# Antibody mutations at a helical site on a DUF4258 protein

A lone cysteine, flanked by two arginines on a helix, marks the site where an antibody Fv is modelled against a DUF4258 domain-containing protein. All structures and binding changes described here are computational predictions, not laboratory observations.

Target: MKIKYTTHAEERISCRFIKKEWVRKAINNPDKTIDVKNGKKQAIKKINSDKISVIYAEENNEIVVVTVYWGE

Starting design: VH: QVQLVQSGAEVKKPGASVKVSCKASGYTFTEHAMHWVRQAPGQGLEWMGRIHPQNGDTKYAPRLQDRVTMTRDTSTSTVYMELSSLRSEDTAVYYCARQHKKDLSLDYWGQGTTVTVSS VL: DVVMTQSPLSLPVTLGQPASISCKSSQSLSYAGVLTELNWFQQRPGQSPRRLIYEASNRASGVPDRFSGSGSGTDFTLKISRVEAEDVGVYYCMQNLQLPYTFGQGTRLEIK

Predicted starting complex, target first:
Amino acid sequence: MKIKYTTHAEERISCRFIKKEWVRKAINNPDKTIDVKNGKKQAIKKINSDKISVIYAEENNEIVVVTVYWGE
Amino acid sequence: QVQLVQSGAEVKKPGASVKVSCKASGYTFTEHAMHWVRQAPGQGLEWMGRIHPQNGDTKYAPRLQDRVTMTRDTSTSTVYMELSSLRSEDTAVYYCARQHKKDLSLDYWGQGTTVTVSS
Amino acid sequence: DVVMTQSPLSLPVTLGQPASISCKSSQSLSYAGVLTELNWFQQRPGQSPRRLIYEASNRASGVPDRFSGSGSGTDFTLKISRVEAEDVGVYYCMQNLQLPYTFGQGTRLEIK
């Protein structure tokens, strides 16, 4: 499934020094997935000694990453 | 320990340019964005822009983008803010402030650089 | 741009009494309902701003526990449970949800 990023997500990935490789790992092989507001999902993945959360929507057989941050 | 040390006070005439430096120490310089925030006398805080030291990428406040340039020198762990075509309303204290890596707030601030623009 | 509005702009307080400062944003500072991008800063007379609170309610390292932040969405509050002389200064809220980062006008806290 193709992964796209909103402008907001691109900024947060850059600012938080998160690699898109880690975002793809979280989406494809999450440690936990939670349903969140507005039909979006939160994929949680352990990265190094911390974890990242990827907030995304599924639209038209695509994954749209809305934001990414450290922690749960 | 984190320190941000800025260059000294400047007095300028309208139409000139000013370049303020901010030397960082006590952390990995390239892992934290650096922001610039100014404060006119007796006024509040105004965000001017930020630079990512790793690659030099910048974003500027729309009100200032025609006149502000931010650069960095990774070999000296220093960021610079240059403001051109100075006006009297540019009289302010200029602060550099480090972005926290995870929460993106401004966790450490320089001592400030006073820039006075007078005719 | 997100407009940040503080009240009151001037806050005289008796030493040892509580203080409360309000900050309202022109749009929600919670993205996807998960993070609240609201910060509080203290600027003592003649000093640089100092971070007090991030993510609406988390105290920064070294900040006394008499400072607390609360709120969500568009309405936020900074509280000082017992005002001390060293708390004199101007307090600013700031949103970091989107660029440009924007600040409230500031609240001047004074001992009366």

Residues are numbered sequentially along each chain, not by an antibody scheme.

## The arginine pair and the helix face

Round 1 combines heavy-chain L104->W with light-chain A32->W/E37->Q. L104 rests against target R12, C15 and R16, E37 forms salt bridges with both arginines, and A32 grazes target K37 and I55. Predicted binding is greatly reduced from the start. No reliable pose emerges, but added bulk and lost charge are both plausible causes.

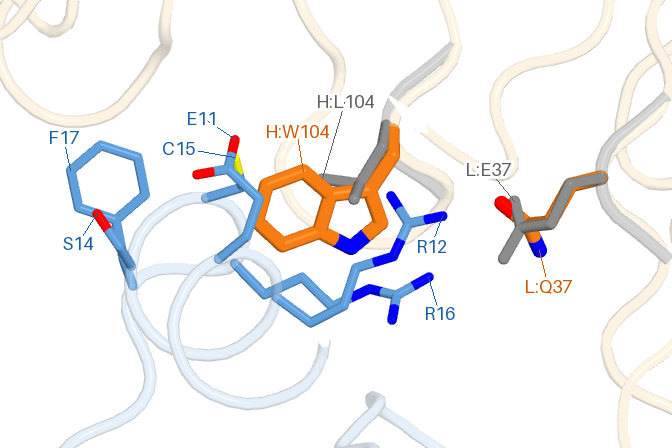
Heavy-chain L104->W and light-chain E37->Q near target R12, C15 and R16, with old side chains gray, new ones orange and target residues blue. Dashes in these pictures mark polar contacts in a single prediction; the text goes by what most predictions agree on, which may be fewer bonds.

Round 2 pairs heavy-chain K102->M with light-chain E37->I, again replacing the arginines' partner. K102 forms a salt bridge with target D50, lies against W70 and hydrogen-bonds to R16 through its backbone. Computed binding goes down sharply. The geometry is uncertain, though neither hydrophobic replacement can form a salt bridge.

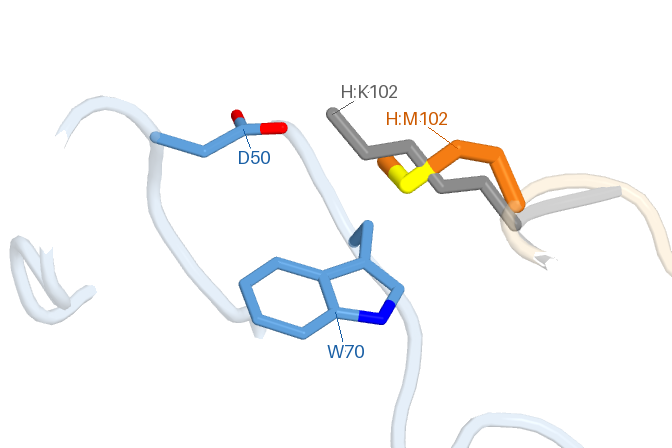
Heavy-chain K102->M beside target D50 and W70.

In round 3, heavy-chain H52->R replaces a contact with target S14 and C15, and light-chain L99->H replaces one with target E11. Predicted binding is essentially unchanged. R52 gains a salt bridge to E11 and a hydrogen bond to S14, while H99 still touches E11. Heavy-chain Q99 loses its hydrogen bond to the C15 backbone, which may offset those gains.

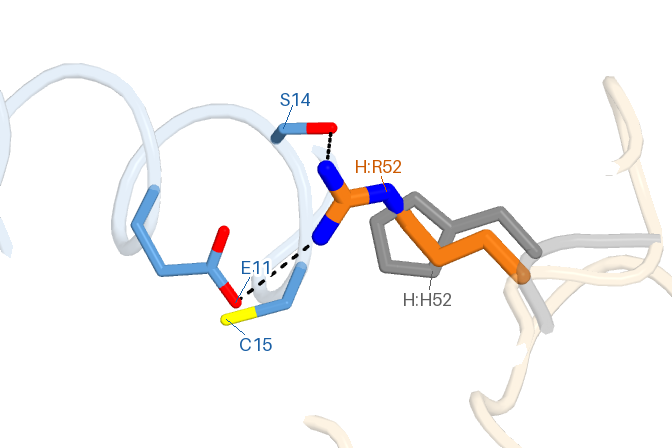
Heavy-chain H52->R with target E11, S14 and C15.

Round 4 tests heavy-chain Q99->V/L104->D, changing the glutamine bonded to target C15 and the leucine against R12, C15 and R16. The variant is predicted to bind worse and cannot be placed with confidence. An acid near arginines looks attractive, but their stems and the cysteine may prefer a nonpolar neighbour.

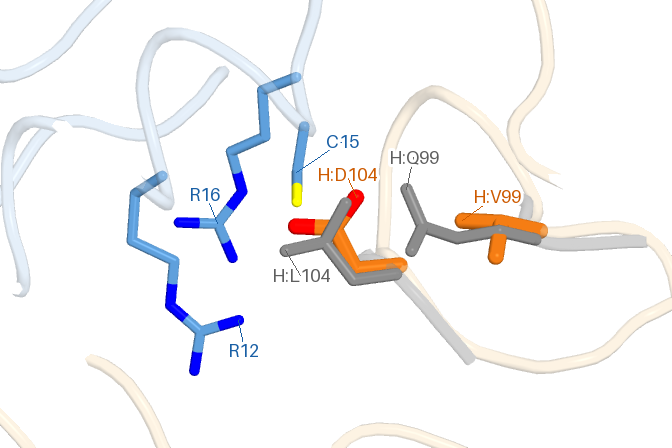
Heavy-chain Q99->V/L104->D near target R12, C15 and R16.

Round 5 joins heavy-chain Q54->K, at a glancing contact with target F17, to light-chain E37->D, which shortens the acid bridging both arginines. Computed binding holds about level, so the start remains the best design so far. K54 makes no lasting contact, and D37 pairs only with target R12, suggesting that the bridge to R16 is dispensable.

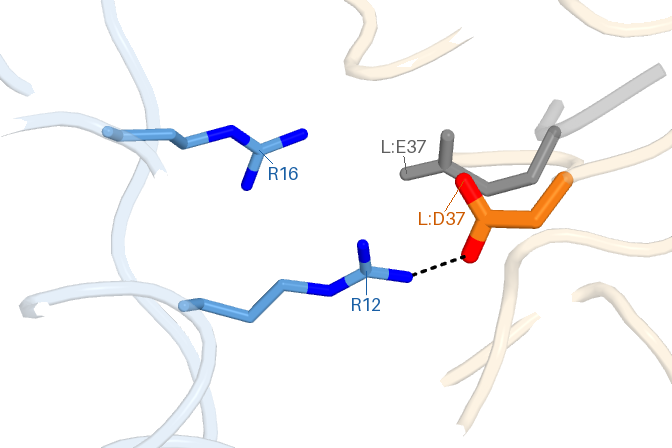
Light-chain E37->D with target R12 and R16.

## The helix and its neighbouring strands

Heavy-chain Q99->D/K102->D, in round 6, alters the partners of target C15 and of R16, D50 and W70. This variant is predicted to bind more weakly. Its pose is unreliable, but an acid replacing the lysine could repel D50.

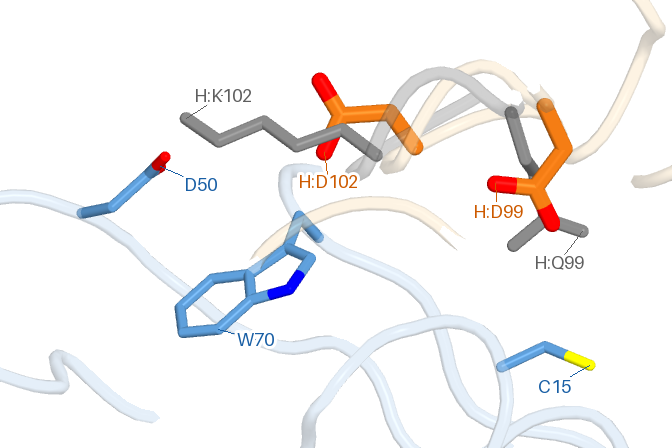
Heavy-chain Q99->D/K102->D with target C15, D50 and W70.

Round 7 makes heavy-chain E31->D and light-chain Y31->R/L97->N. E31 brushes target F17, Y31 covers target H8, V66 and T67, and L97 touches H8 while its backbone bonds to R12. Predicted binding is reduced. Lost packing around H8 may contribute, although there is no dependable pose to confirm it.

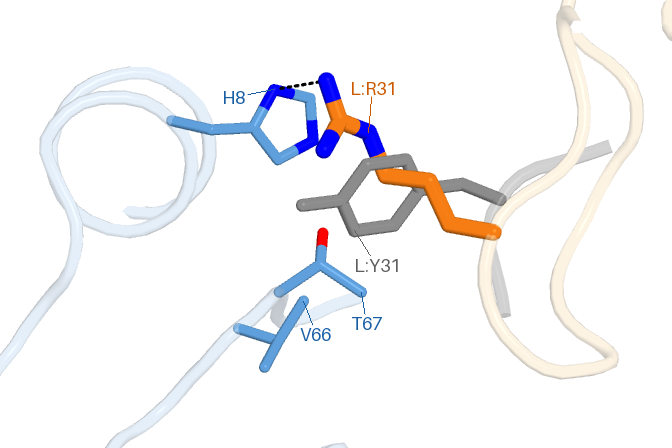
Light-chain Y31->R beside target H8, V66 and T67.

Round 8 introduces heavy-chain E31->F/L104->W, at the fringe of target F17 and against R12, C15 and R16, respectively. Computed binding goes down, and the new contacts are unresolved. Both variants carrying W104 fare poorly, hinting that tryptophan is too large here, though neither tests it alone.

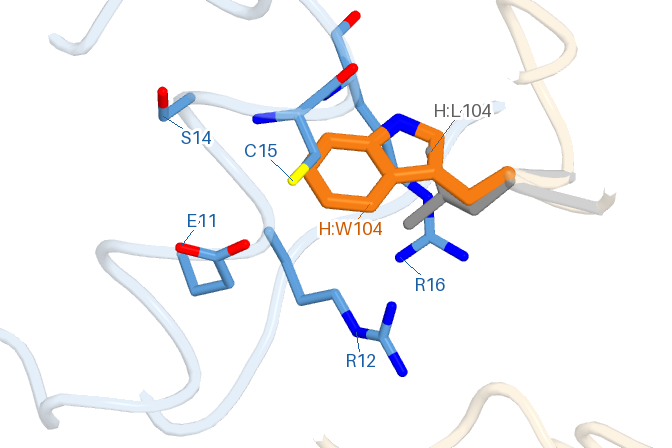
Heavy-chain L104->W near target R12, C15 and R16.

Round 9 applies light-chain Y31->N/E37->R/Y101->F. Y31 covers the patch around target H8, E37 pairs with both arginines, and Y101 skims R12. The variant is predicted to bind far worse, with no trustworthy pose. A positive charge facing two arginines is a likely contributor.

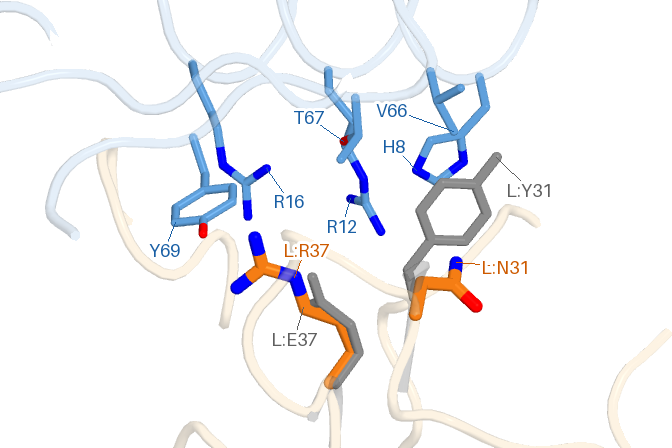
Light-chain Y31->N/E37->R near target H8, R12, R16, V66 and T67.

## The helix end and target F17

Round 10, still built on the start, combines heavy-chain A33->G with light-chain E37->D. A33 lightly touches target F17, and E37 bridges R12 and R16. Predicted binding is greatly improved, making this the best design so far.

G33 stays marginal to F17, D37 keeps only the R12 bridge, and heavy-chain K101 now leans on target R16. Hydrogen bonds from heavy-chain Q99 to C15 and light-chain L97 to R12 disappear. Because D37 brings no net gain in round 5, glycine may be letting the loops settle differently, alone or together with the shorter acid.

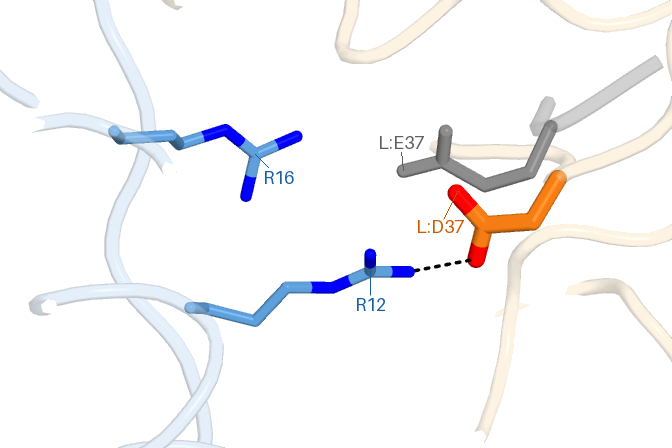
Light-chain E37->D beside target R12 and R16.

From this design, round 11 makes heavy-chain G33->A/H52->F and light-chain Y31->K. G33 grazes target F17, H52 now hydrogen-bonds to S14 and touches C15 and F17, and Y31 covers the H8 patch. Computed binding goes down steeply, leaving no clear pose. Phenylalanine cannot keep the histidine's hydrogen bond, but the restored methyl group or the lysine could also be responsible.

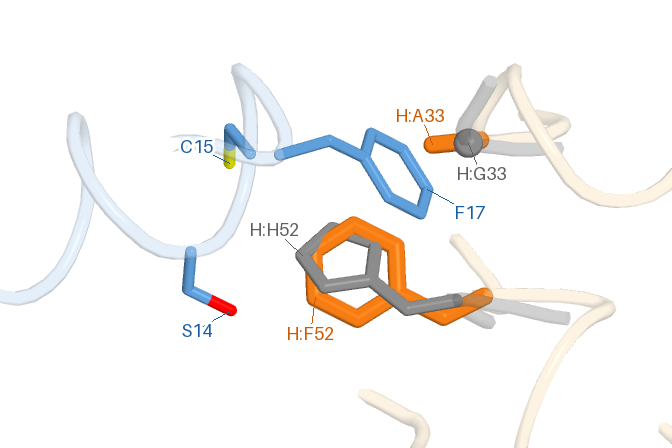
Heavy-chain G33->A/H52->F with target S14, C15 and F17.

Round 12 brings heavy-chain Q99->L/H100->N and light-chain N96->T. Q99 now only just reaches target C15, H100 has no persistent contact, and the N96 backbone bonds to target R12. The variant is predicted to bind much more tightly, and all three mutations are carried forward.

The mutated positions keep much the same contacts, but heavy-chain K101 gains a hydrogen bond from its backbone to target R16. An indirect effect on loop shape is plausible, and no single mutation can take the credit.

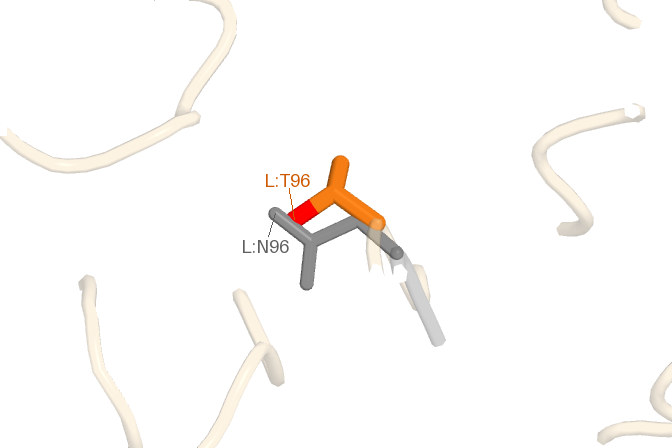
Light-chain N96->T, with no target residue near enough to draw.

## The strand surface and the charged contacts

Round 13 tests heavy-chain R50->K, at a salt bridge with target E11, and light-chain A32->L, at a faint contact with target I55 and V66. Predicted binding is about the same as for the round 12 design, which is retained. K50 keeps the bridge, suggesting that either base can serve, and L32 settles against I55. Heavy-chain P53 meets target F17, and heavy-chain H52 shifts its hydrogen bond to the S14 backbone, without net benefit.

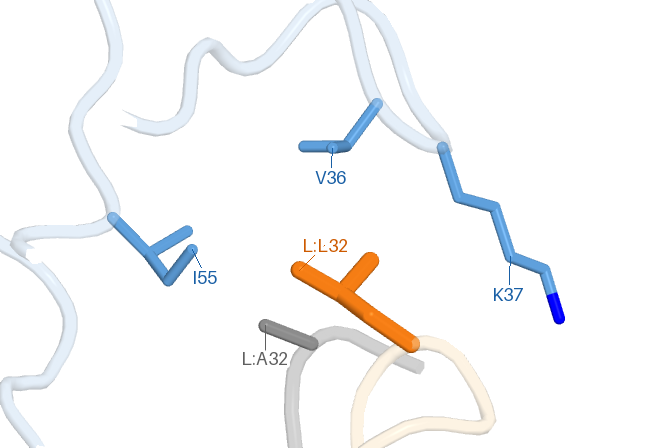
Light-chain A32->L near target V36, K37 and I55.

Round 14 pairs heavy-chain Q54->T with light-chain V34->I. Q54 skims target F17, and V34 sits against target I55 and Y69. Computed binding barely moves. Both replacements keep those contacts, and heavy-chain H52 and P53 adjust as in round 13. The extra carbon of isoleucine appears to add little.

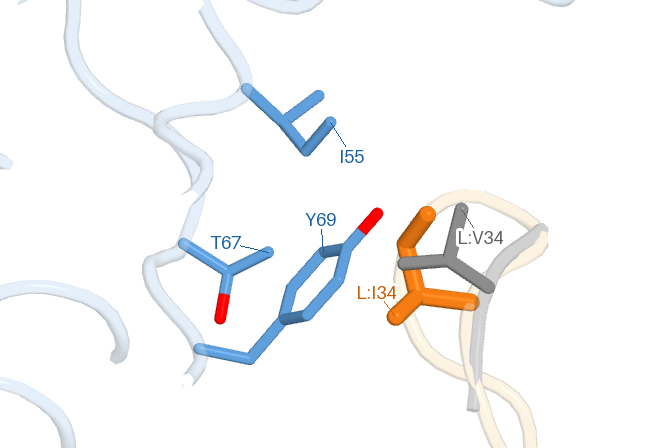
Light-chain V34->I with target I55, T67 and Y69.

Round 15 combines heavy-chain K102->R with the light-chain reversions D37->E/T96->N. K102 engages target R16, D50 and W70, while D37 and T96 hold R12. The variant is predicted to bind far more weakly.

All three positions keep their partners, so their direct contacts do not explain the drop. Heavy-chain L99 gains packing with target C15 and heavy-chain H52 a bond to the S14 backbone, but heavy-chain K101 loses its backbone bond to R16. That bond appears with the gain in round 12, so it may reflect a favorable loop arrangement.

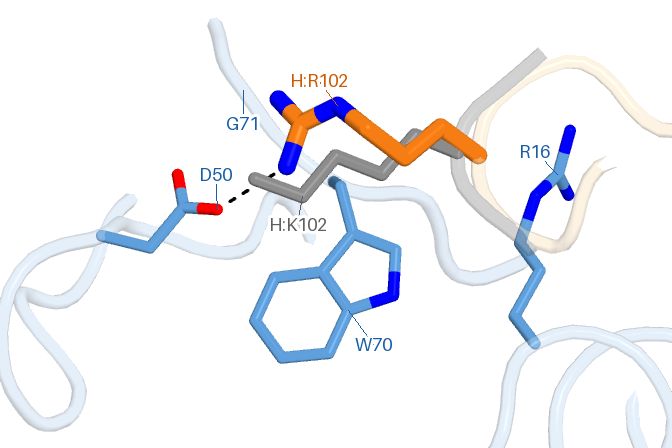
Heavy-chain K102->R with target R16, D50 and W70.

Round 16 makes heavy-chain Q54->I, beside target F17, and light-chain Y31->Q/L35->N, replacing contacts with the target H8 patch and Y69. Predicted binding is roughly unchanged. I54 and heavy-chain P53 now press against F17, whereas Q31 only grazes H8 and N35 loses steady contact. Gains at F17 may balance these losses, or the light-chain contacts may matter little in this design.

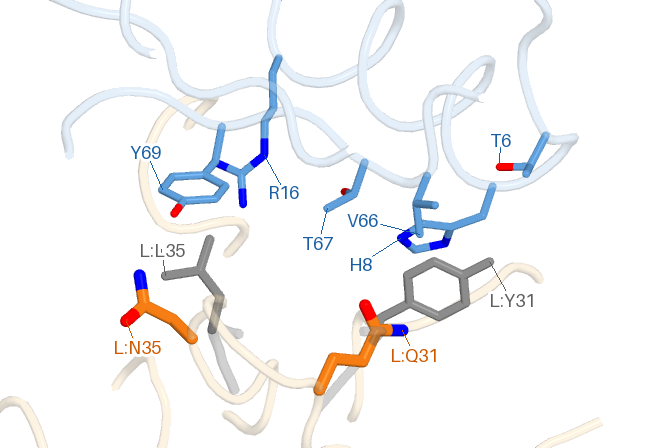
Light-chain Y31->Q/L35->N near target H8, V66, T67 and Y69.

## The whole interface

The best design overall comes from round 12 and carries heavy-chain A33->G/Q99->L/H100->N and light-chain E37->D/N96->T. It is predicted to bind far better than the start, with a confidently modelled interface.

Final design: VH: QVQLVQSGAEVKKPGASVKVSCKASGYTFTEHGMHWVRQAPGQGLEWMGRIHPQNGDTKYAPRLQDRVTMTRDTSTSTVYMELSSLRSEDTAVYYCARLNKKDLSLDYWGQGTTVTVSS VL: DVVMTQSPLSLPVTLGQPASISCKSSQSLSYAGVLTDLNWFQQRPGQSPRRLIYEASNRASGVPDRFSGSGSGTDFTLKISRVEAEDVGVYYCMQTLQLPYTFGQGTRLEIK

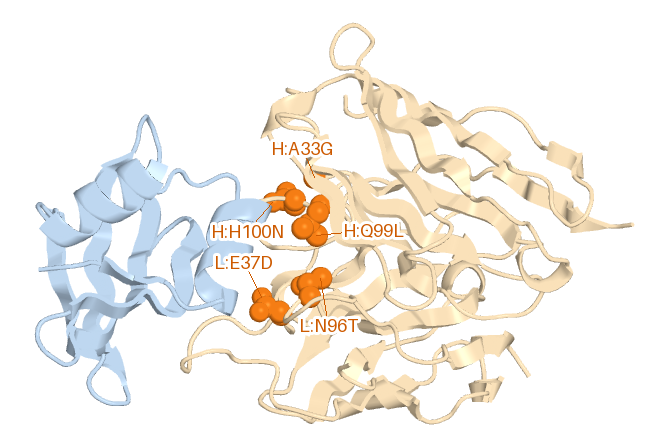
The final complex, with the target pale blue, the binder pale orange and side chains that differ from the start as orange spheres.

The predictions favor a binder organized around target R12 and R16. R12 takes an acid at light-chain 37, aspartate in the best design, and backbone bonds from light-chain T96 and L97. R16 takes backbone bonds from heavy-chain K101 and K102, and heavy-chain L104 lies across both arginines and C15. Positive side chains at heavy-chain 50 and 102 complement target E11 and D50, while heavy-chain H52 offers a polar ring to S14, C15 and F17.

Light-chain Y31, V34 and L35 supply aromatic and aliphatic packing on the strand side, with some room for change. Heavy-chain G33, L99 and N100 barely contact the target, if at all, yet belong to the favored combinations. Although every mutation is tested alongside others, the predictions argue against removing or reversing the charge at light-chain 37 or heavy-chain 102, placing tryptophan or aspartate at heavy-chain 104, or putting a positive residue at light-chain 31.